Target, the bacterial divalent ion tolerance protein CutA1: MTPYIQVVTTVADRTVAERLAAHLLEQRLAACVQITPCTSWYRWQGAIEQGEEMVCTVKSRRDLFPELCRAVRALHPYEVPEILASPVVDGGESYLHWLEQELRPAKED

Starting nanobody (VHH): EVQLLESGGGEVQPGGSLRLSCAASGFTIGDSSMSWYRQAPGKQREWVSVIFLDGTTLYAESVKGRFTISRDNAKNTLYLQMSSLRAEDTAVYYCAKQVGPGAAERAAYWGQGTLVTVKP

The site on CutA1 comprised a helical patch (T15, V16, R19, L75), loops containing A12–D13 and H76–E79, and strands bearing the aromatic Y42 and W44 and the acidic E49 and E53. In the starting complex, the nanobody's CDR2 and framework covered the helical patch and D13, CDR1 met H76 and P77, and CDR3 extended from Y78 and E79 to the strands. Numbering is sequential along each chain and follows no antibody scheme. All structures were computed, and whether binding rose or fell was likewise a prediction, untested by measurement. Each mutant was built on and compared with the baseline, the best design up to that point.

G102H, in CDR3, outperformed the starting nanobody in silico by a wide margin. Glycine had offered only a backbone hydrogen bond to target Y42. Histidine kept it, hydrogen-bonded to target T10 and E53, and settled against S40, Y42 and E82. Nearby, the backbone of binder A103 gained bonds to target Y42 and E53, and that of binder R106 to target W44, although binder V99 lost its packing with W44. Filling this polar pocket probably anchored the surrounding loop. The mutant became the baseline.

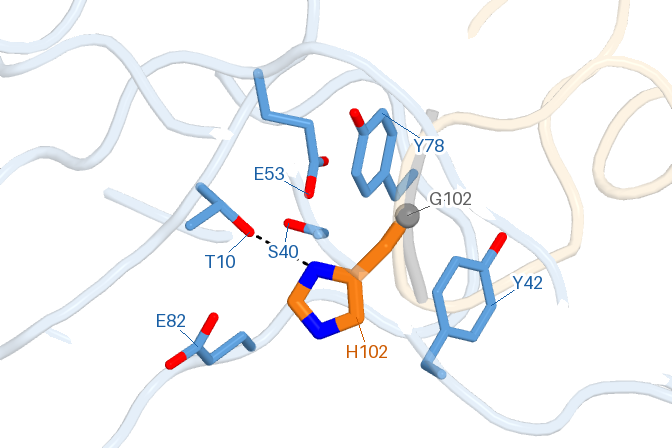
G102H beside target T10, Y42, E53 and E82, with the old side chain in gray, the new one in orange and target residues in blue. Dashes in these pictures mark polar contacts in a single prediction; some don't hold up in repeat predictions, and the text doesn't count them.

L58W/Y59S, in CDR2, was a better predicted binder. Leucine had touched target T15, V16 and R19; tryptophan left T15 but spanned V16, R19, L20 and L75. Binder Y59 had only grazed target T15, whereas the S59 backbone hydrogen-bonded to target R19, which also gained a salt bridge with framework E61. Broader coverage of the largely hydrophobic helical patch was a plausible cause, though this mutant alone could not separate the substitutions. Both were carried forward.

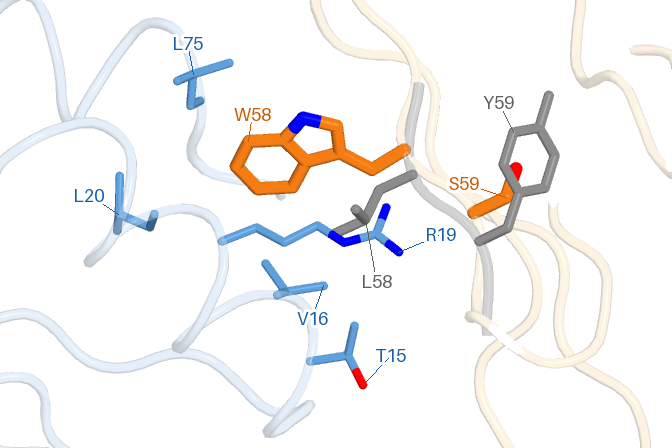
L58W/Y59S with target T15, V16, R19, L20 and L75.

With Q98W/A104G, in CDR3, the modelled interface improved. Tryptophan preserved glutamine's contact with target Y78 and its backbone pairing with E79, and also reached A12 and P77. Glycine surrendered alanine's packing against target Y42 and E49, while neighbouring binder A103 gained packing with target A12 and G51 and exchanged a backbone bond to G51 for one to Y78. The larger ring, a more pliable loop or both may have been responsible. The pair entered the baseline.

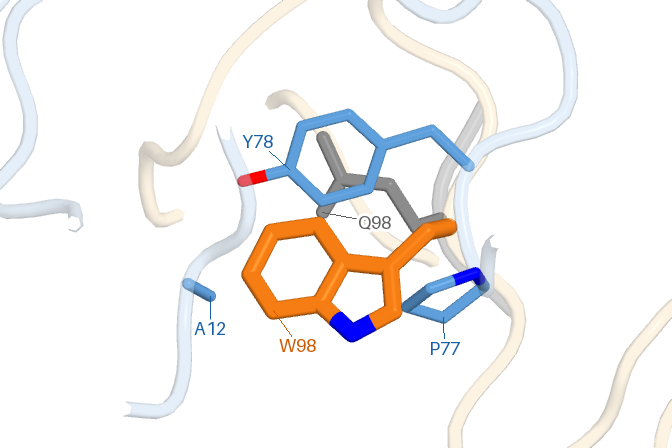
Q98W with target A12, P77 and Y78.

G104N was a much poorer predicted binder and was not retained. Glycine had lain lightly along target Y42 and E49–G51, and asparagine added hydrogen bonds to Y42 and E49. Its neighbours, however, lost ground: binder A103 gave up its backbone bond to target Y42 and its packing with G51, and binder E105 its backbone bond to target E49. The new side chain apparently displaced a well-seated stretch of main chain.

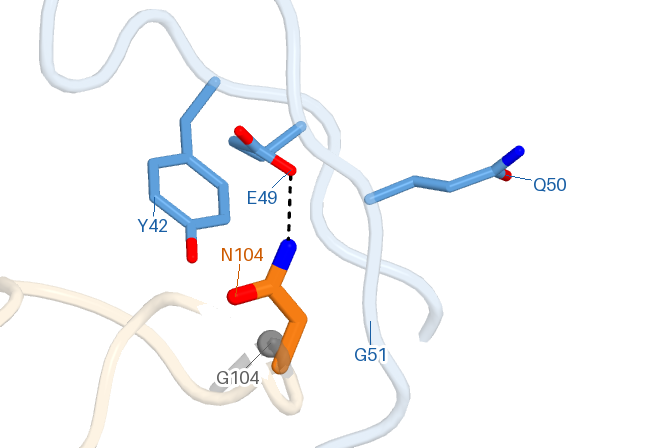
G104N with target Y42, E49, Q50 and G51.

A107S, later in CDR3, was expected to leave affinity about the same. Alanine had scarcely reached target Y42 and W44. The serine hydroxyl bonded to Y42, as did the backbone of binder G104, but binder A103 lost its bonds to target Y42 and Y78 and its contact with G51. Gains and losses seemed to cancel, and alanine was kept.

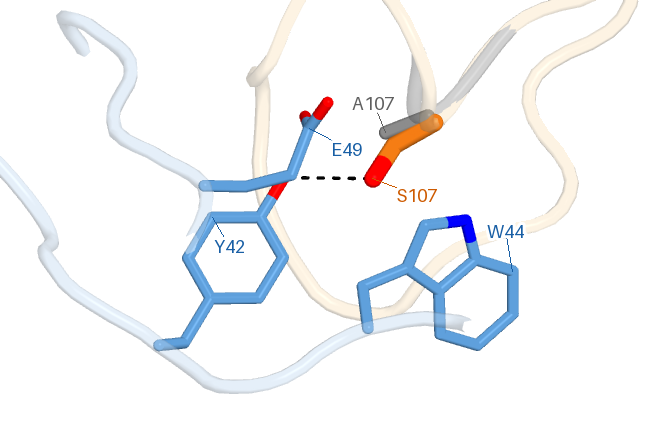
A107S with target Y42, W44 and E49.

S59R/G100D underperformed markedly in silico and was set aside. Arginine made the same backbone bond to target R19 as serine had. Aspartate, like the CDR3 glycine it replaced, only skimmed target Y78 and V80, and binder A103 lost contacts with target Y42, G51 and Y78. An unpaired carboxylate beside nonpolar residues may have disturbed the loop, but a cost from placing arginine near target R19 could not be excluded.

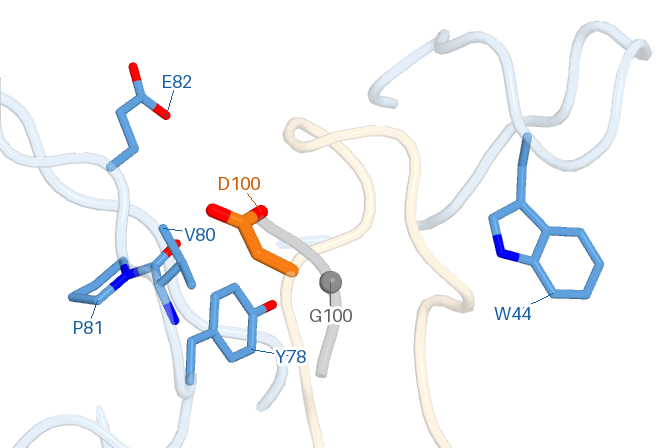
G100D with target W44, Y78, V80, P81 and E82.

The reversion S59Y performed on a par with the baseline in silico. Tyrosine made only marginal contact with target R19, which lost both the backbone bond from this position and the salt bridge from binder E61, and now lay near the like charge of binder K64. These polar contacts therefore seemed to matter little, pointing to L58W as the main source of the earlier CDR2 gain. Serine was retained.

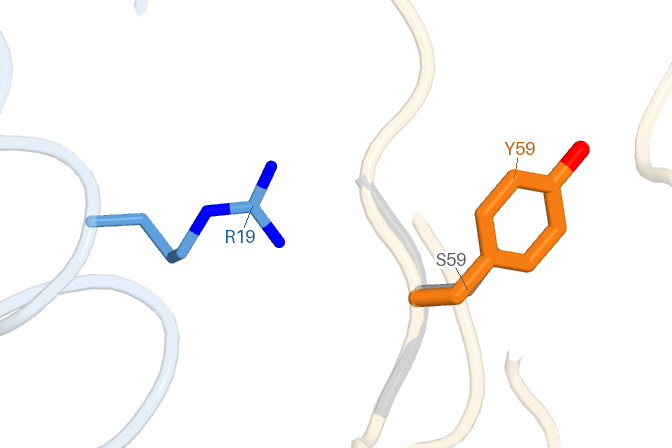
S59Y with target R19.

H102R/A103P was expected to reduce affinity greatly. Arginine kept histidine's bonds to target T10 and Y42 and formed salt bridges with E53 and E82, but no longer nestled against S40. Proline, which has no amide hydrogen, lacked alanine's backbone bonds to target E53 and Y78, and binder E105 and R106 lost theirs to target E49. Charge pairing apparently could not offset the loss of main-chain bonding. Neither substitution was kept.

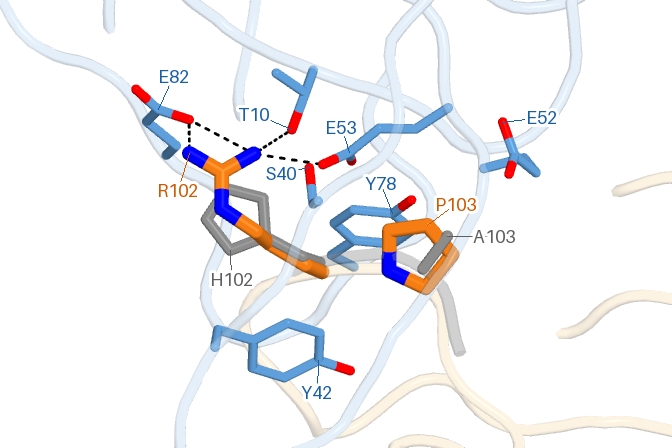
H102R/A103P with target T10, S40, Y42, E53, Y78 and E82.

With P101G/H102E, the modelled interface deteriorated sharply, and the baseline stood. Proline's packing against target Y42 and W44 gave way to a backbone bond between glycine and target V80. Glutamate held no lasting contact in place of histidine's network, and binder A103 lost interactions with target A12, G51 and E53. Repulsion by target E53 and E82, and the loss of proline's rigidity, were both plausible contributors.

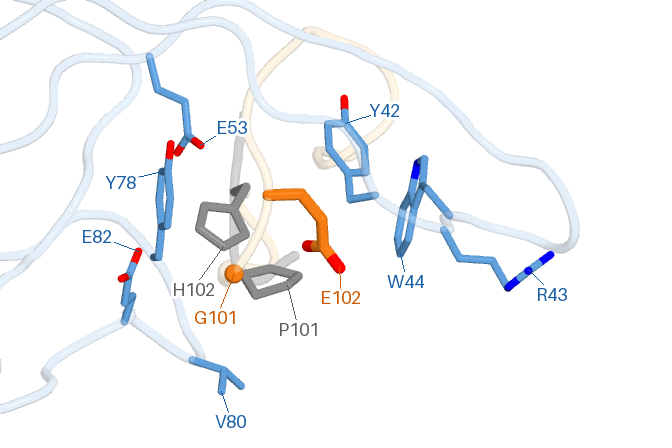
P101G/H102E with target Y42, W44, E53, V80 and E82.

W58A/V99I was expected to be a far weaker binder and was discarded. Isoleucine rested against target W44, which valine had only brushed, but alanine retained just R19 from the helical surface that tryptophan had covered. Binder F52, T56 and S59 also lost contacts with target P77, L75 and R19, respectively. This suggested that the indole helped to seat CDR2 as a whole.

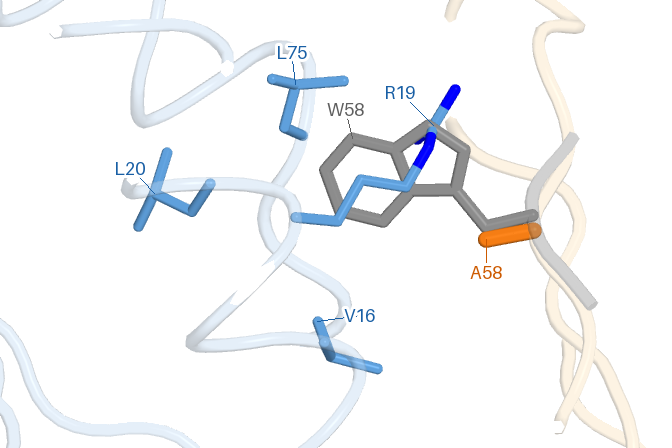
W58A with target V16, R19, L20 and L75.

W58V/G104L substantially underperformed the baseline in silico. Valine touched target R19 but left V16, L20 and L75, and binder Y37 and T56 parted from target D13 and L75, respectively. Leucine, unlike glycine, lay firmly against target Y42, W44 and E49, yet this did not compensate. Either a less covered helical patch or a crowded CDR3 could have accounted for the result, and both substitutions were dropped.

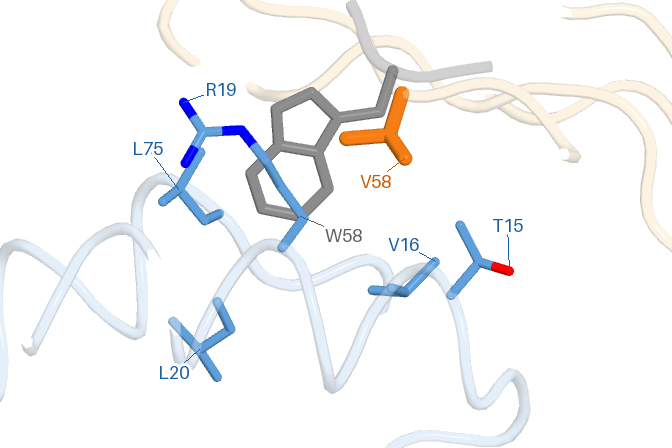
W58V with target T15, V16, R19, L20 and L75.

S35E, in CDR1, was a comparable predicted binder. The longer glutamate made fuller contact with target P77 than serine had, while framework Y37 lost its hydrogen bond and packing with target D13. The exchange appeared roughly even, and serine stayed.

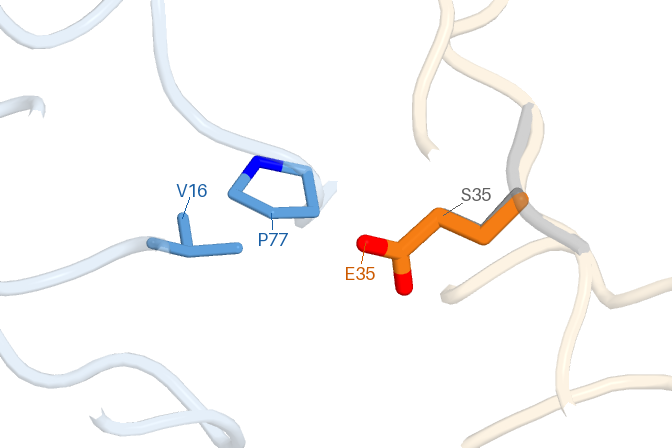
S35E with target V16 and P77.

W58Y was expected to reduce affinity sharply and was not adopted. Tyrosine lay against target T15 and R19 but missed V16, L20 and L75, and binder F52, T56 and S59 lost the same contacts as in W58A/V99I. As a single substitution, it indicated that aromatic character alone was insufficient. The broader fused ring of tryptophan was probably needed to bridge the helices.

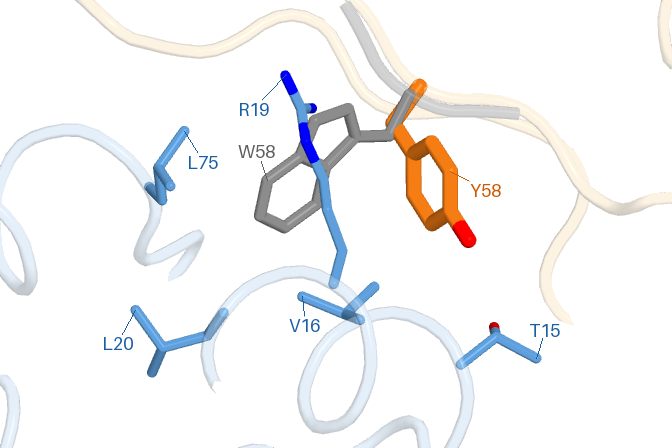
W58Y with target T15, V16, R19, L20 and L75.

H102Q roughly matched the baseline in silico. Glutamine preserved the bonds to target T10 and Y42 and the packing with S40, Y42 and E53, and hydrogen-bonded to E82 instead of E53. Its amide, like the imidazole, can both donate and accept hydrogen bonds at a similar reach, which likely explained the tolerance. Histidine remained in the baseline.

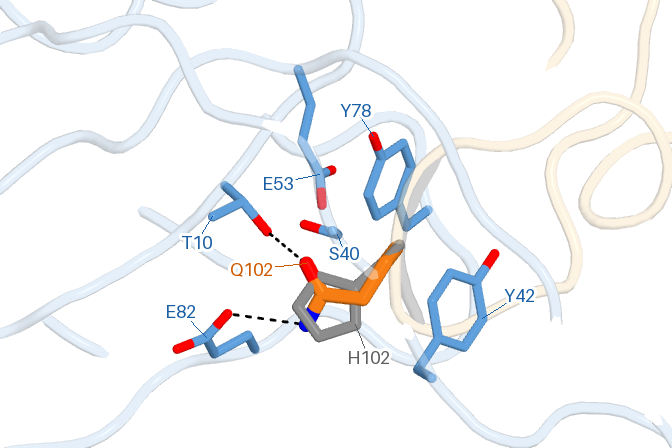
H102Q with target T10, S40, Y42, E53 and E82.

G104K/R106S was a far poorer predicted binder and was rejected. Arginine had formed a salt bridge with target E49 and hydrogen bonds with W44 and E49; serine offered only a hydrogen bond to E49. Lysine took over the salt bridge, but binder A103 and E105 lost the same contacts as with G104N. Moving the positive charge thus preserved an ion pair, seemingly at the expense of the backbone bonds around it.

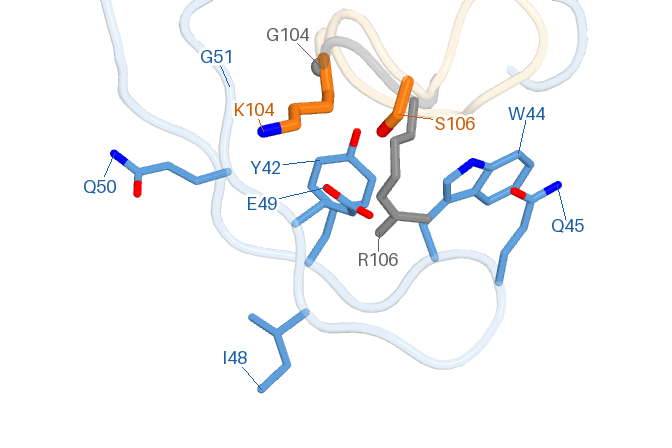
G104K/R106S with target Y42, W44, E49 and G51.

W98V/H102W was expected to be a much weaker binder and was not pursued. The mutant could not be placed reliably on the target, so no new contacts were available to explain the outcome. Valine may have been too short to cover target A12, P77 and Y78, and tryptophan too bulky for the polar pocket that histidine had occupied.

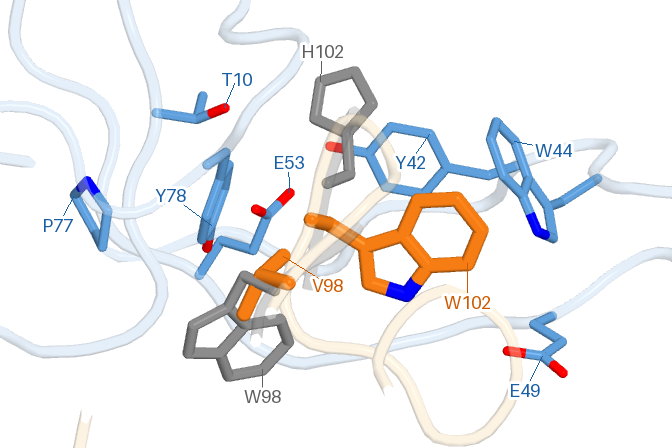
W98V/H102W with target T10, Y42, E53, P77 and Y78.

V99T/G100S underperformed in silico, leaving the baseline unchanged. Threonine, like valine, stayed at the fringe of target W44, E79 and V80. Serine added a hydrogen bond to target Y42 and closer contact with W44, while binder P101 shifted from target Y42 to V80. The contacts did not clearly explain the decline, although displacement of the proline may have contributed.

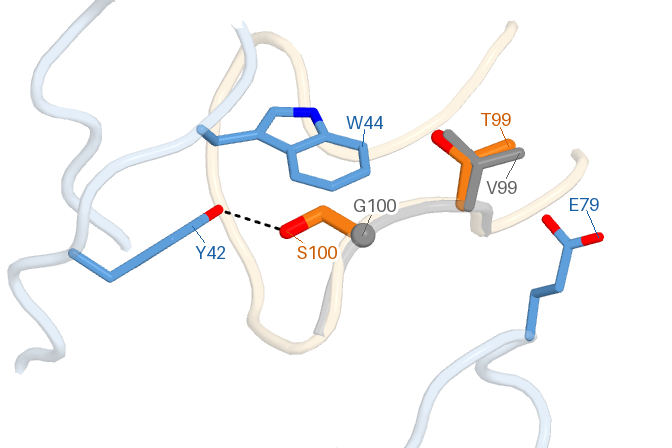
V99T/G100S with target Y42, W44 and E79.

With G100F, the modelled interface deteriorated severely, and glycine was kept. Where glycine had made little contact, phenylalanine lay against target Y42 and W44. Binder P101 lost that same surface and moved to target T10 and P81, and binder H102 lost its hydrogen bond to T10. The ring appeared to take its neighbour's place and push the loop out of register.

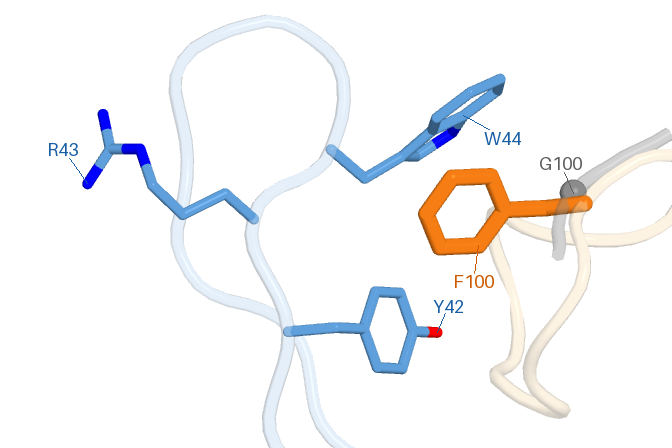
G100F with target Y42, R43 and W44.

The best design overall, L58W/Y59S/Q98W/G102H/A104G, was a far better predicted binder than the starting nanobody, and its interface was modelled with confidence.

Its sequence: EVQLLESGGGEVQPGGSLRLSCAASGFTIGDSSMSWYRQAPGKQREWVSVIFLDGTTWSAESVKGRFTISRDNAKNTLYLQMSSLRAEDTAVYYCAKWVGPHAGERAAYWGQGTLVTVKP

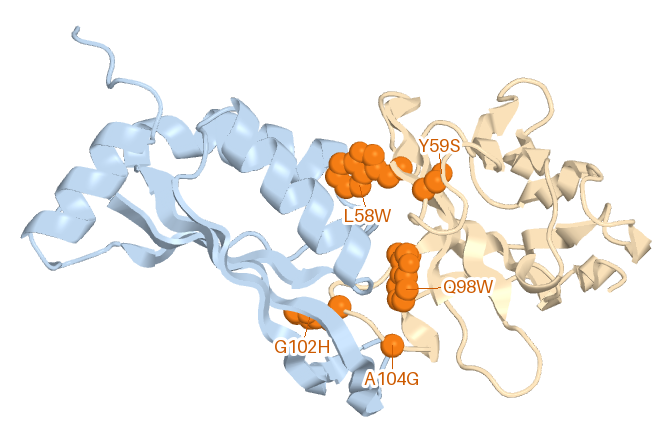
The whole final complex, with CutA1 in pale blue, the nanobody in pale orange and side chains differing from the start as orange spheres.

Taken together, the predictions favored a binder anchored at both the helical patch and the polar pocket. Binder position 58 called for tryptophan across target V16, R19, L20 and L75. Position 102 called for a medium-sized polar side chain, histidine or glutamine, among target T10, Y42, E53 and E82. Tryptophan at 98, against target A12, P77 and Y78, was favored jointly with glycine at 104. The preferred design also kept binder P101 against target Y42 and W44, and binder K97 and R106 paired with target E79 and E49, although none of these was varied alone. Binder positions 35, 59 and 107 tolerated the single substitutions tried.

The predictions disfavored smaller residues at 58 and replacement of the glycines at 100 and 104. Mutants carrying arginine, glutamate or tryptophan at 102 also fared poorly, though always alongside a second substitution. New hydrogen bonds or salt bridges brought no predicted benefit when they came at the cost of the close fit between the CDR3 backbone and the target's strands.